Client: The target is a diacylglycerol kinase family protein from Sphingomonas sp., possibly just one domain of it: MDTLPRSAALVVNTKSRRGQDAFRDACRLLREAGVELISAHPVPKPDQLVKTVCEVVRDGAPMVIIGGGDGSLSSSVDHLVGTDAVFAVLPLGT

My starting antibody Fv is: VH: EVQLQESGPGLVKPGGSLSLSCAASGFTVEESYMSWVRQTPERGLEWVAYIVAYIDTPYAPSTVKGRFTVSRDNAKNTLYLQMNSLTSEDTAVYYCAANKGPSGIALDYWGQGTLVTVSS VL: DIQMTQSPASLSASVGDRVTITCRASENIKDRLAWYQQKPGKSPKLLVYNADDLEEGVPSRFSGSGSGTDFSLTISSLQPEDFATYYCQHGDYKTWTFGSGTKLEIK

Here is the predicted structure of the unmutated complex.
């Protein structure tokens, strides 16, 4: 892949103790890096994370950035193999 | 229960400006996709602005881009539409609308509408 | 930009009839289509999203179908409260386009 989409949806697992701060940090860092956020979703319930990612993909998001702890990041990506969207992970501090 | 209540003046002269507001209750505007949709008998429903949940990136179609700006005040739980350089083509009923889910495509809550008349 | 063409523009039917309203997109929109009902003097009401998912509280006599470019809304047994104007709408993360509407009138 020679280029990445400039636009992305952000989905952050916010169940952790610092989840709201991590969500704000992710939004700021991505915008400073020149990413156009087309949507942003703080998701406190892990069982809603995959659903939210699926819905933003269905809405036509060219890239989905998934933030959170290592375990939730890995399981979310595994569900989405074979879709047209570009996926990226953003490890957020613990 | 979810409610959306539009307010704002109904009459303006061509070339003028107008700001519409939409007070929300039963949900948080910051957490929702919010839209303005206008309607005339001749043109039907037309999307004119939307703002993304949690971020303040506004979107507008080319028909109104540069003239209409959507914004929100999360402390007041209120959505706004600033309309500039108005012409008679902008005369319509304006609806505030929302989707509370993670998808922004379909609008499951609508206000009652407010009439904006642009006339000499 | 994506255009949505609704047909027919108007339709007369009787209580108990089965009616079908169609909507065609100018390009493949997958299942990114919604249907709305609007009665005179009222705001639109969402009926169907994702082409065939029925909104909560909407009677089961309503159903949506289609994908790609051709979509339909069907009312299996028309009731007096179903006489209204119906709109289709395409949307994705950046644009939304409404159809021109189909007015359903009592015969």
């Amino acid at each position: 892949m020679d280029t990445l989409p400039r636009s992305a949806a952000l989905v952050v697992n916010t169940k952790s103790r610092r989840g709201q701060d991590a969500f704000r940090d992710a939004c700021r860092l991505l915008r400073e890096a020149g990413v156009e956020l087309i949507s942003a979703h703080p998701v406190p319930k892990p069982d809603q994370l995959v659903k939210t990612v699926c819905e933003v993909v269905r809405d036509g998001a060219p890239m989905v950035i998934i933030g959170g702890g290592d375990g939730s990041l890995s399981s979310s990506v595994d569900h989405l193999v074979g879709t047209d969207a570009v996926f990226a992970v953003l490890p957020l501090g613990t | 229960e979810v409610q959306l209540q539009e307010s704002g003046p109904g009459l303006v002269k061509p070339g003028g400006s107008l700001s519409l507001s939409c007070a929300a209750s039963g949900f948080t505007v910051e957490e929702s996709y919010m839209s303005w949709v206008r309607q005339t008998p001749e043109r039907g429903l037309e999307w004119v602005a939307y703002i993304v949940a949690y971020i303040d990136t506004p979107y507008a179609p080319s028909t109104v881009k540069g003239r209409f700006t959507v914004s929100r005040d999360n402390a007041k739980n209120t959505l706004y539409l600033q309309m500039n350089s108005l012409t008679s083509e902008d005369t319509a009923v304006y609806y505030c609308a929302a989707n509370k889910g993670p998808s922004g495509i379909a609008l499951d809550y609508w206000g009652q509408g407010t009439l904006v008349t642009v006339s000499s | 930009d994506i255009q949505m063409t609704q047909s027919p523009a108007s339709l007369s039917a009787s209580v108990g009839d089965r009616v079908t309203i169609t909507c065609r997109a100018s390009e493949n929109i997958k299942d990114r289509l919604a249907w709305y009902q609007q009665k005179p003097g009222k705001s639109p009401k969402l009926l169907v999203y994702n082409a065939d998912d029925l909104e909560e509280g909407v009677p089961s006599r309503f159903s949506g179908s289609g994908s790609g470019t051709d979509f339909s809304l069907t009312i299996s047994s028309l009731q007096p409260e179903d006489f209204a104007t119906y709109y289709c709408q395409h949307g994705d993360y950046k644009t939304w386009t409404f159809g021109s509407g189909t007015k359903l009138e009592i015969k």

Where does it sit?

Consultant: It covers the strand around Ile38 and Ser39, the helix bearing Phe23, and a helix end at Arg58 and Asp59. I label antibody residues HC or LC, numbered sequentially along each chain; unlabelled residues are the target's. All structures and outcomes here are predictions, with no affinity measurements behind them.

Client: What happens with HC Y33Q, HC Y54G and LC R32H?

Consultant: The predicted effect is strongly negative, so the start remains the running best. Originally, HC Tyr33 hydrogen-bonds to His41, HC Tyr54 lies against Phe23 and Pro42, and LC Arg32 engages Arg58 and Asp59. The variant has no reliable pose, so I cannot apportion blame.

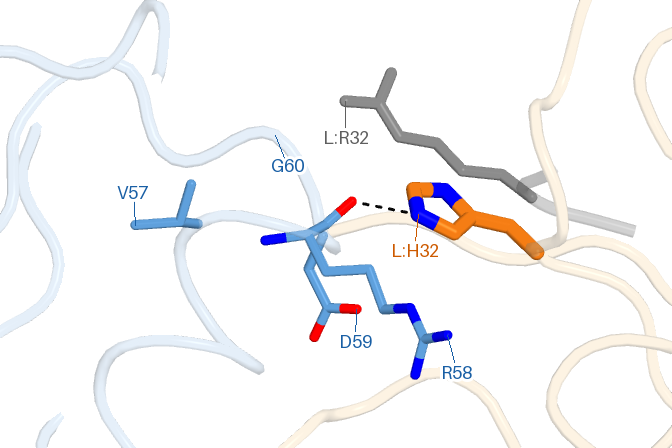
LC R32H near Arg58 and Asp59, with the old side chain gray, the new one orange and target residues blue. Throughout, dashed lines are the polar contacts of just the one model drawn; the text counts only contacts that most of the models share.

Client: And HC Y33Q with LC D92T?

Consultant: The predicted effect is positive, making this the running best. HC Gln33 gives up tyrosine's packing and hydrogen bond, only grazing the strand. LC Thr92, however, hydrogen-bonds to the Asp59 backbone, which aspartate hardly reached. Removing a negative charge beside Asp59 may help, though neither mutation is isolated.

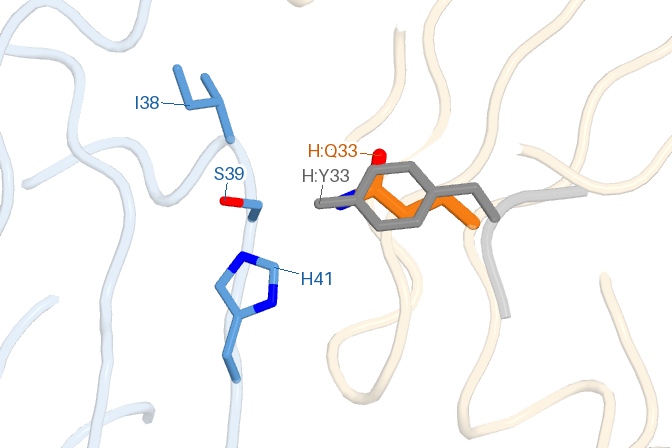
HC Y33Q beside Ile38, Ser39 and His41.

Client: What about adding HC I105R and LC D31T?

Consultant: The predicted effect is neutral, so neither is kept. HC Arg105 rests against Asp59 as isoleucine did, without forming a salt bridge. LC Thr31 loses aspartate's salt bridge to Arg58, which suggests that pairing is dispensable or is offset here.

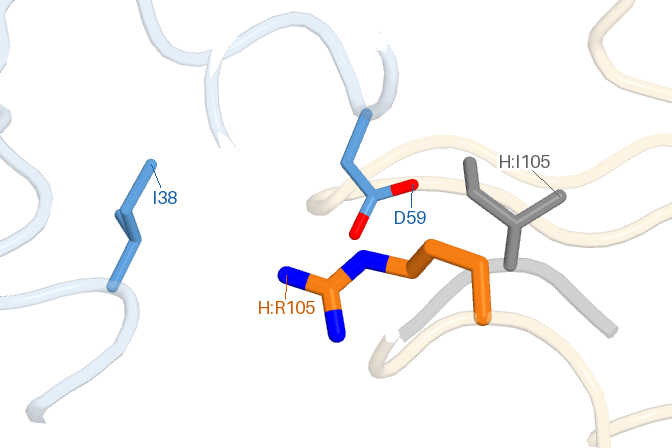
HC I105R with Ile38 and Asp59.

Client: How do HC P58T and HC G104A fare?

Consultant: Their predicted effect is positive, and both join the running best. HC Ala104 makes a backbone hydrogen bond to Asp59, which glycine only brushed. HC position 58 has no lasting contact either way, but neighbouring HC Thr57 gains a hydrogen bond to the Leu37 backbone. Both loops may be better seated.

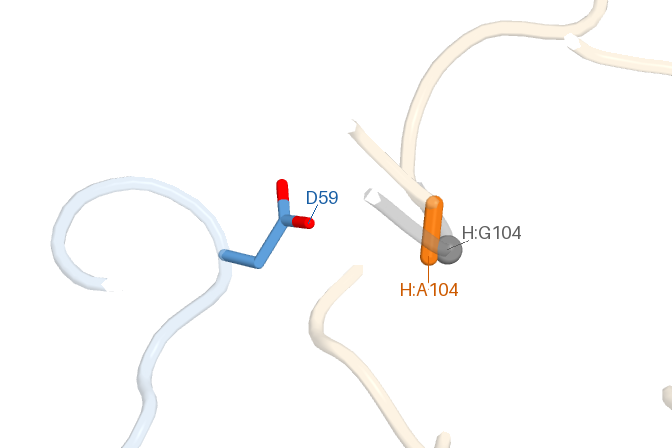
HC G104A beside Asp59.

Client: Suppose we try HC Y59M and LC Y93I?

Consultant: That pair has a negative predicted effect and is dropped. HC Met59 loses tyrosine's hydrogen bond to Glu36. LC Ile93 keeps the backbone bond to Asp59 and packs along Ile38, Gly60 and Ala61, but misses Pro62. The tyrosines' greater reach may matter.

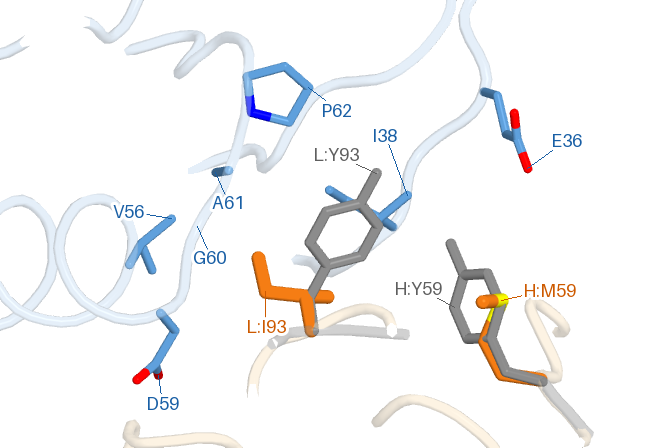
LC Y93I and HC Y59M with Glu36, Ile38, Asp59 and Pro62.

Client: What of HC V52L, LC D31N and LC Y93N?

Consultant: Here the predicted effect is large and negative. HC Leu52 keeps Ile38 but loses Ser39, and LC Asn31 cannot form the salt bridge to Arg58. Small, polar LC Asn93 retains only Ile38, abandoning the loop from Asp59 to Pro62. Any of these losses could contribute.

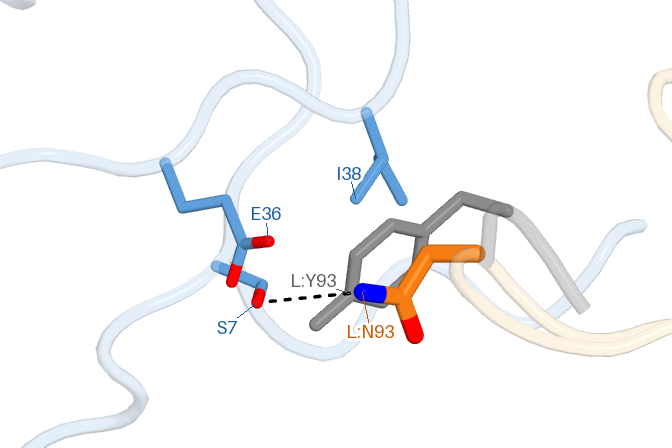
LC Y93N near Ser7, Glu36 and Ile38, with the old binder laid onto the new pose.

Client: And HC V52L paired with HC Y59F?

Consultant: Again the predicted effect is strongly negative. HC Leu52 touches Ile38 and Ser39, as valine did. HC Phe59, lacking the hydroxyl, trades the Glu36 hydrogen bond for packing on Ile38. Both leucine variants also lose HC Thr57's bond to Leu37, so the longer side chain may disturb the fit against the strand.

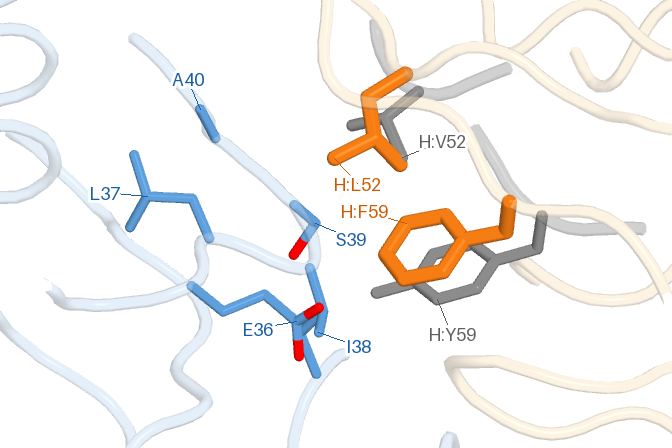
HC V52L and HC Y59F along the stretch from Glu36 to Ala40.

Client: What do HC N99G and LC K94F do?

Consultant: They give a negative predicted effect. HC position 99 stays off the target, while LC Phe94 reaches Ser7, Ile38 and Pro62, where lysine had no stable contact. Meanwhile LC Tyr93 loses Pro62 and its backbone bond to Asp59. The new ring may displace its neighbour, or glycine may loosen the HC loop.

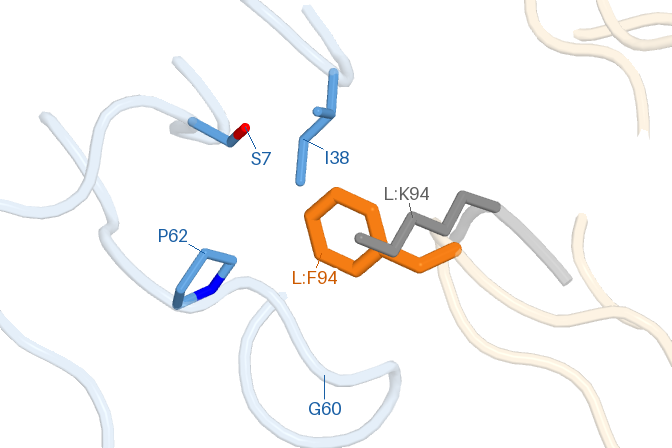
LC K94F with Ser7, Ile38, Gly60 and Pro62.

Client: How about HC L107F with LC W96I?

Consultant: The predicted effect is negative, so the running best stands. Neither position holds the target before or after. Yet HC Ser103 and HC Ala104 lose their hydrogen bonds to Asp59, and HC Pro102 leaves Glu55. I infer a change in the support beneath that loop.

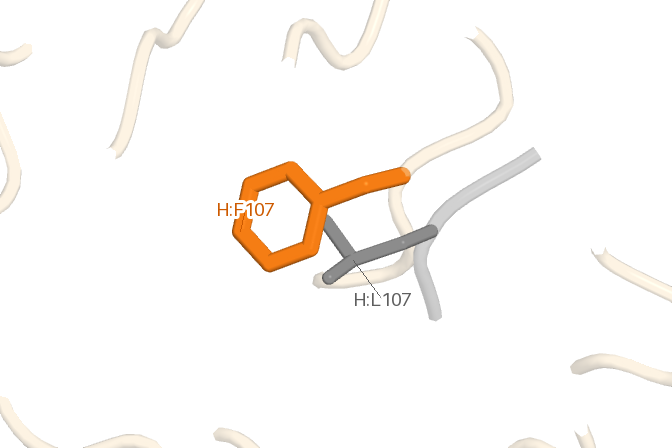
HC L107F, with no target residue close enough to draw.

Client: And HC I55V with HC I105F?

Consultant: The predicted effect comes out neutral, and neither is retained. HC Val55 packs against Cys27 and Leu37, where isoleucine covered Leu37, Ser39 and Ala40, and HC Thr57 gains packing. HC Phe105 still meets Asp59, but its loop loses contacts with Thr52, Glu55 and Asp59. Gains and losses may cancel.

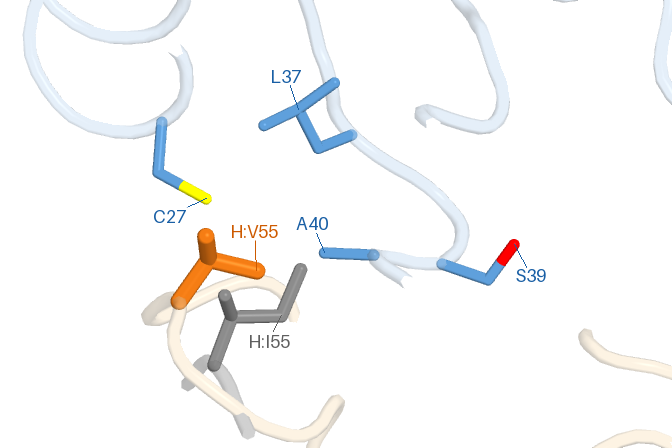
HC I55V among Cys27, Leu37, Ser39 and Ala40.

Client: What if HC I55V comes with HC L107F and HC D108E?

Consultant: Together they have a positive predicted effect and become the running best. HC Val55 again shifts toward Cys27, HC Thr57 packs against Glu36 and Leu37, and HC Tyr54 adds Ala40. This time the contacts with Thr52, Glu55 and Asp59 survive. HC positions 107 and 108 stay clear of the target, so any contribution is presumably indirect; no single mutation earns the credit.

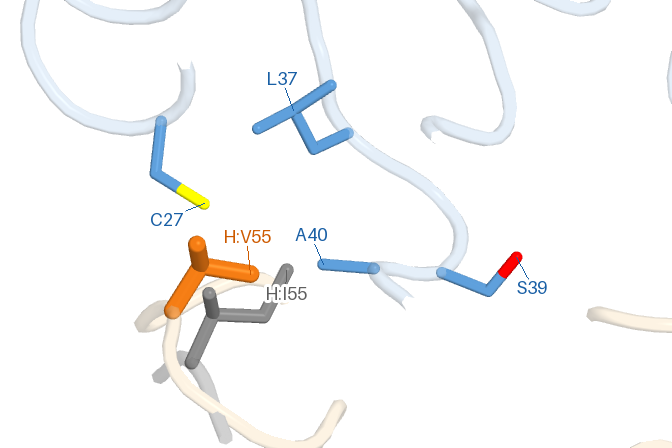
HC I55V with Cys27, Leu37, Ser39 and Ala40.

Client: Do HC A106I and LC E55Q change anything?

Consultant: Their predicted effect is neutral, so we leave them out. Neither position makes a persistent contact in either form. LC Lys94 gains bonds to Ser7 and Glu36 while LC Tyr93 loses its backbone bond to Asp59, apparently an even trade.

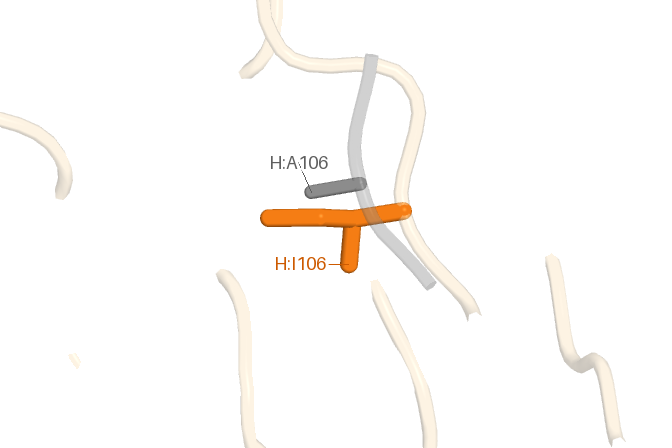
HC A106I, with no target residue near enough to show.

Client: What about HC Y54I and LC T92I?

Consultant: The predicted effect is sharply negative. HC Tyr54 spans Phe23, Arg24, Ala40 and Pro42, whereas isoleucine reaches only Phe23, and HC Thr57 loses its hold too. LC position 92 merely skims Asp59 with either residue, making the missing aromatic ring the likelier cause.

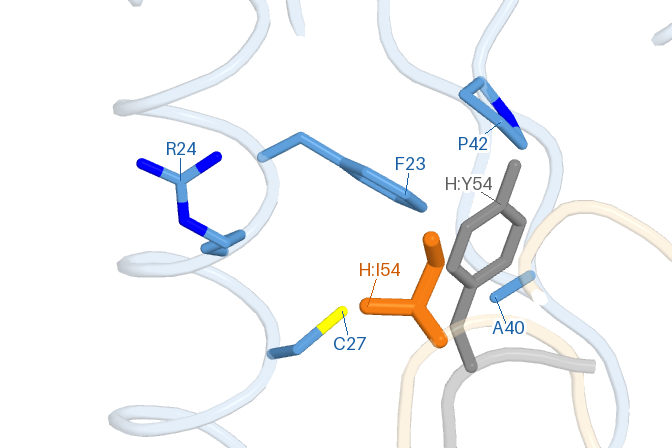
HC Y54I with Phe23, Arg24, Ala40 and Pro42.

Client: And HC A53R with LC D31F?

Consultant: For those, the predicted effect is negative. HC Arg53 packs against Ala40 and His41, where alanine made little contact, but HC Tyr54 loses Ala40 and HC Thr57 its bond to Leu37. LC Phe31 forfeits the Arg58 salt bridge. Arginine's bulk may be shifting its loop.

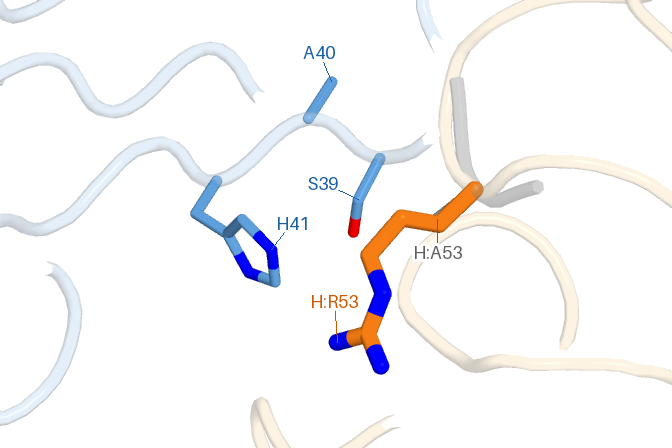
HC A53R beside Ser39, Ala40 and His41.

Client: How do HC A53G and LC T92D compare?

Consultant: The predicted effect is neutral, leaving the running best unchanged. HC position 53 still only grazes Ala40, and LC position 92 only grazes Asp59. Since restoring aspartate costs nothing evident here, I would be cautious about crediting LC Thr92 for the earlier gain.

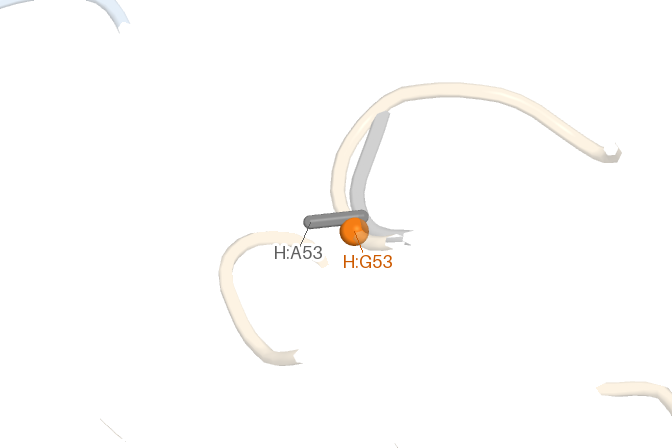
HC A53G, with no target residue within drawing range.

Client: What follows from HC V55Y, HC Y59M and HC P102L?

Consultant: A negative predicted effect follows. HC Tyr55 adds backbone hydrogen bonds to Arg31 and Val35, HC Leu102 adds Lys51, and HC Met59 moves from Glu36 to Ile38. However, HC Ser103 and LC Tyr93 both lose their hydrogen bonds to Asp59. The added contacts apparently fail to compensate.

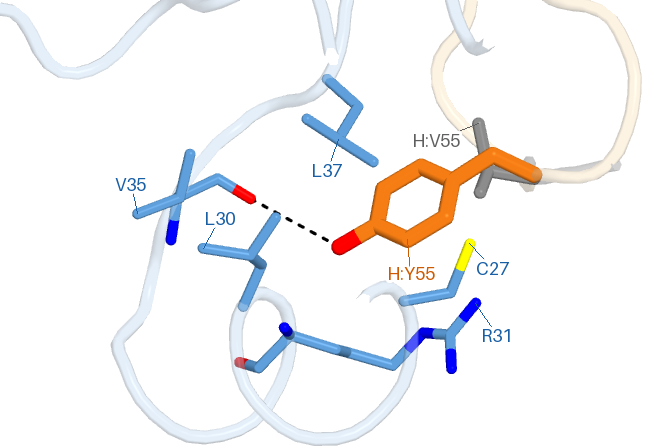
HC V55Y with Cys27, Arg31, Val35 and Leu37.

Client: And HC Q33V with HC Y54L?

Consultant: The predicted effect is heavily negative. HC Val33 loses only a faint touch on His41. HC Leu54 keeps Phe23 and Pro42 but gives up Arg24 and Ala40. All three replacements of HC Tyr54 occur in severely weakened predictions, which points to the ring, although it never changes alone.

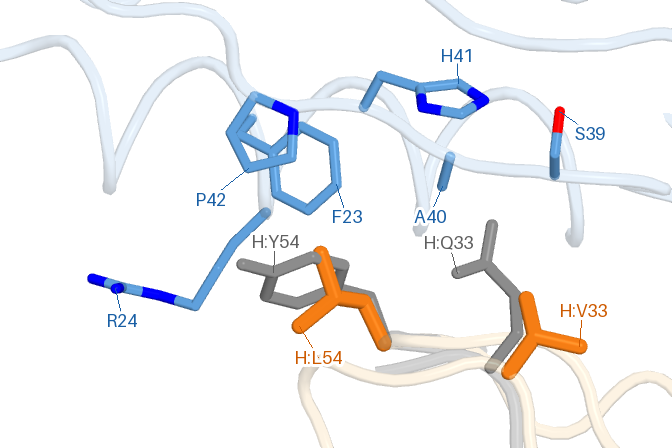
HC Y54L and HC Q33V with Phe23, Arg24, Ala40, His41 and Pro42.

Client: Which design is best overall?

Consultant: The one carrying HC Y33Q, I55V, P58T, G104A, L107F and D108E, plus LC D92T. It is predicted to be far better than the start, with a confidently modelled interface.

Its sequence is: VH: EVQLQESGPGLVKPGGSLSLSCAASGFTVEESQMSWVRQTPERGLEWVAYIVAYVDTTYAPSTVKGRFTVSRDNAKNTLYLQMNSLTSEDTAVYYCAANKGPSAIAFEYWGQGTLVTVSS VL: DIQMTQSPASLSASVGDRVTITCRASENIKDRLAWYQQKPGKSPKLLVYNADDLEEGVPSRFSGSGSGTDFSLTISSLQPEDFATYYCQHGTYKTWTFGSGTKLEIK

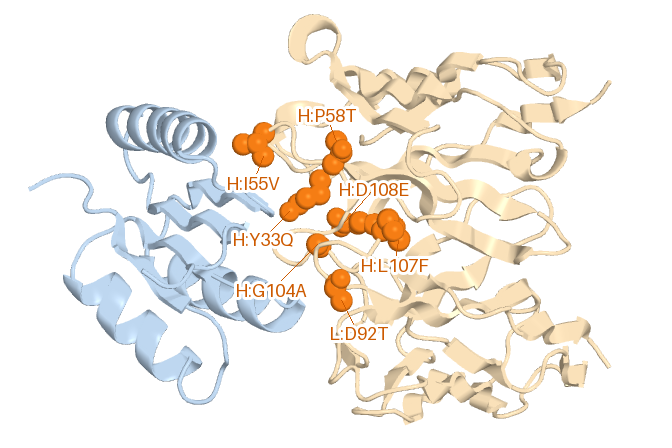
The final complex, with the target pale blue, the binder pale orange and side chains that differ from the start as orange spheres.

Client: So what does this target want from a binder?

Consultant: The predictions favor two anchored regions. On one side, an aromatic HC Tyr54 covers Phe23, Arg24, Ala40 and Pro42. Compact hydrophobic valines at HC positions 52 and 55 fit against the strand and Cys27, while HC Thr57 bonds to the Leu37 backbone and HC Tyr59 meets Glu36.

On the other side, Asp59 takes hydrogen bonds from HC Ser103 and the backbones of HC Ala104 and LC Tyr93, whose ring lies across Ile38 and the loop through Pro62. HC Pro102 packs against Thr52 and Glu55. Complementary charges complete the site: LC Arg32 with Glu55 and Asp59, LC Asp31 with Arg58, and HC Glu30 with Arg24.

Because mutations come in groups, individual roles remain inferences. Still, the predictions argue against replacing the tyrosines at HC 54, HC 59 or LC 93, lengthening HC Val52, or adding bulk that wins new contacts at the expense of the hydrogen bonds to Asp59 and Leu37.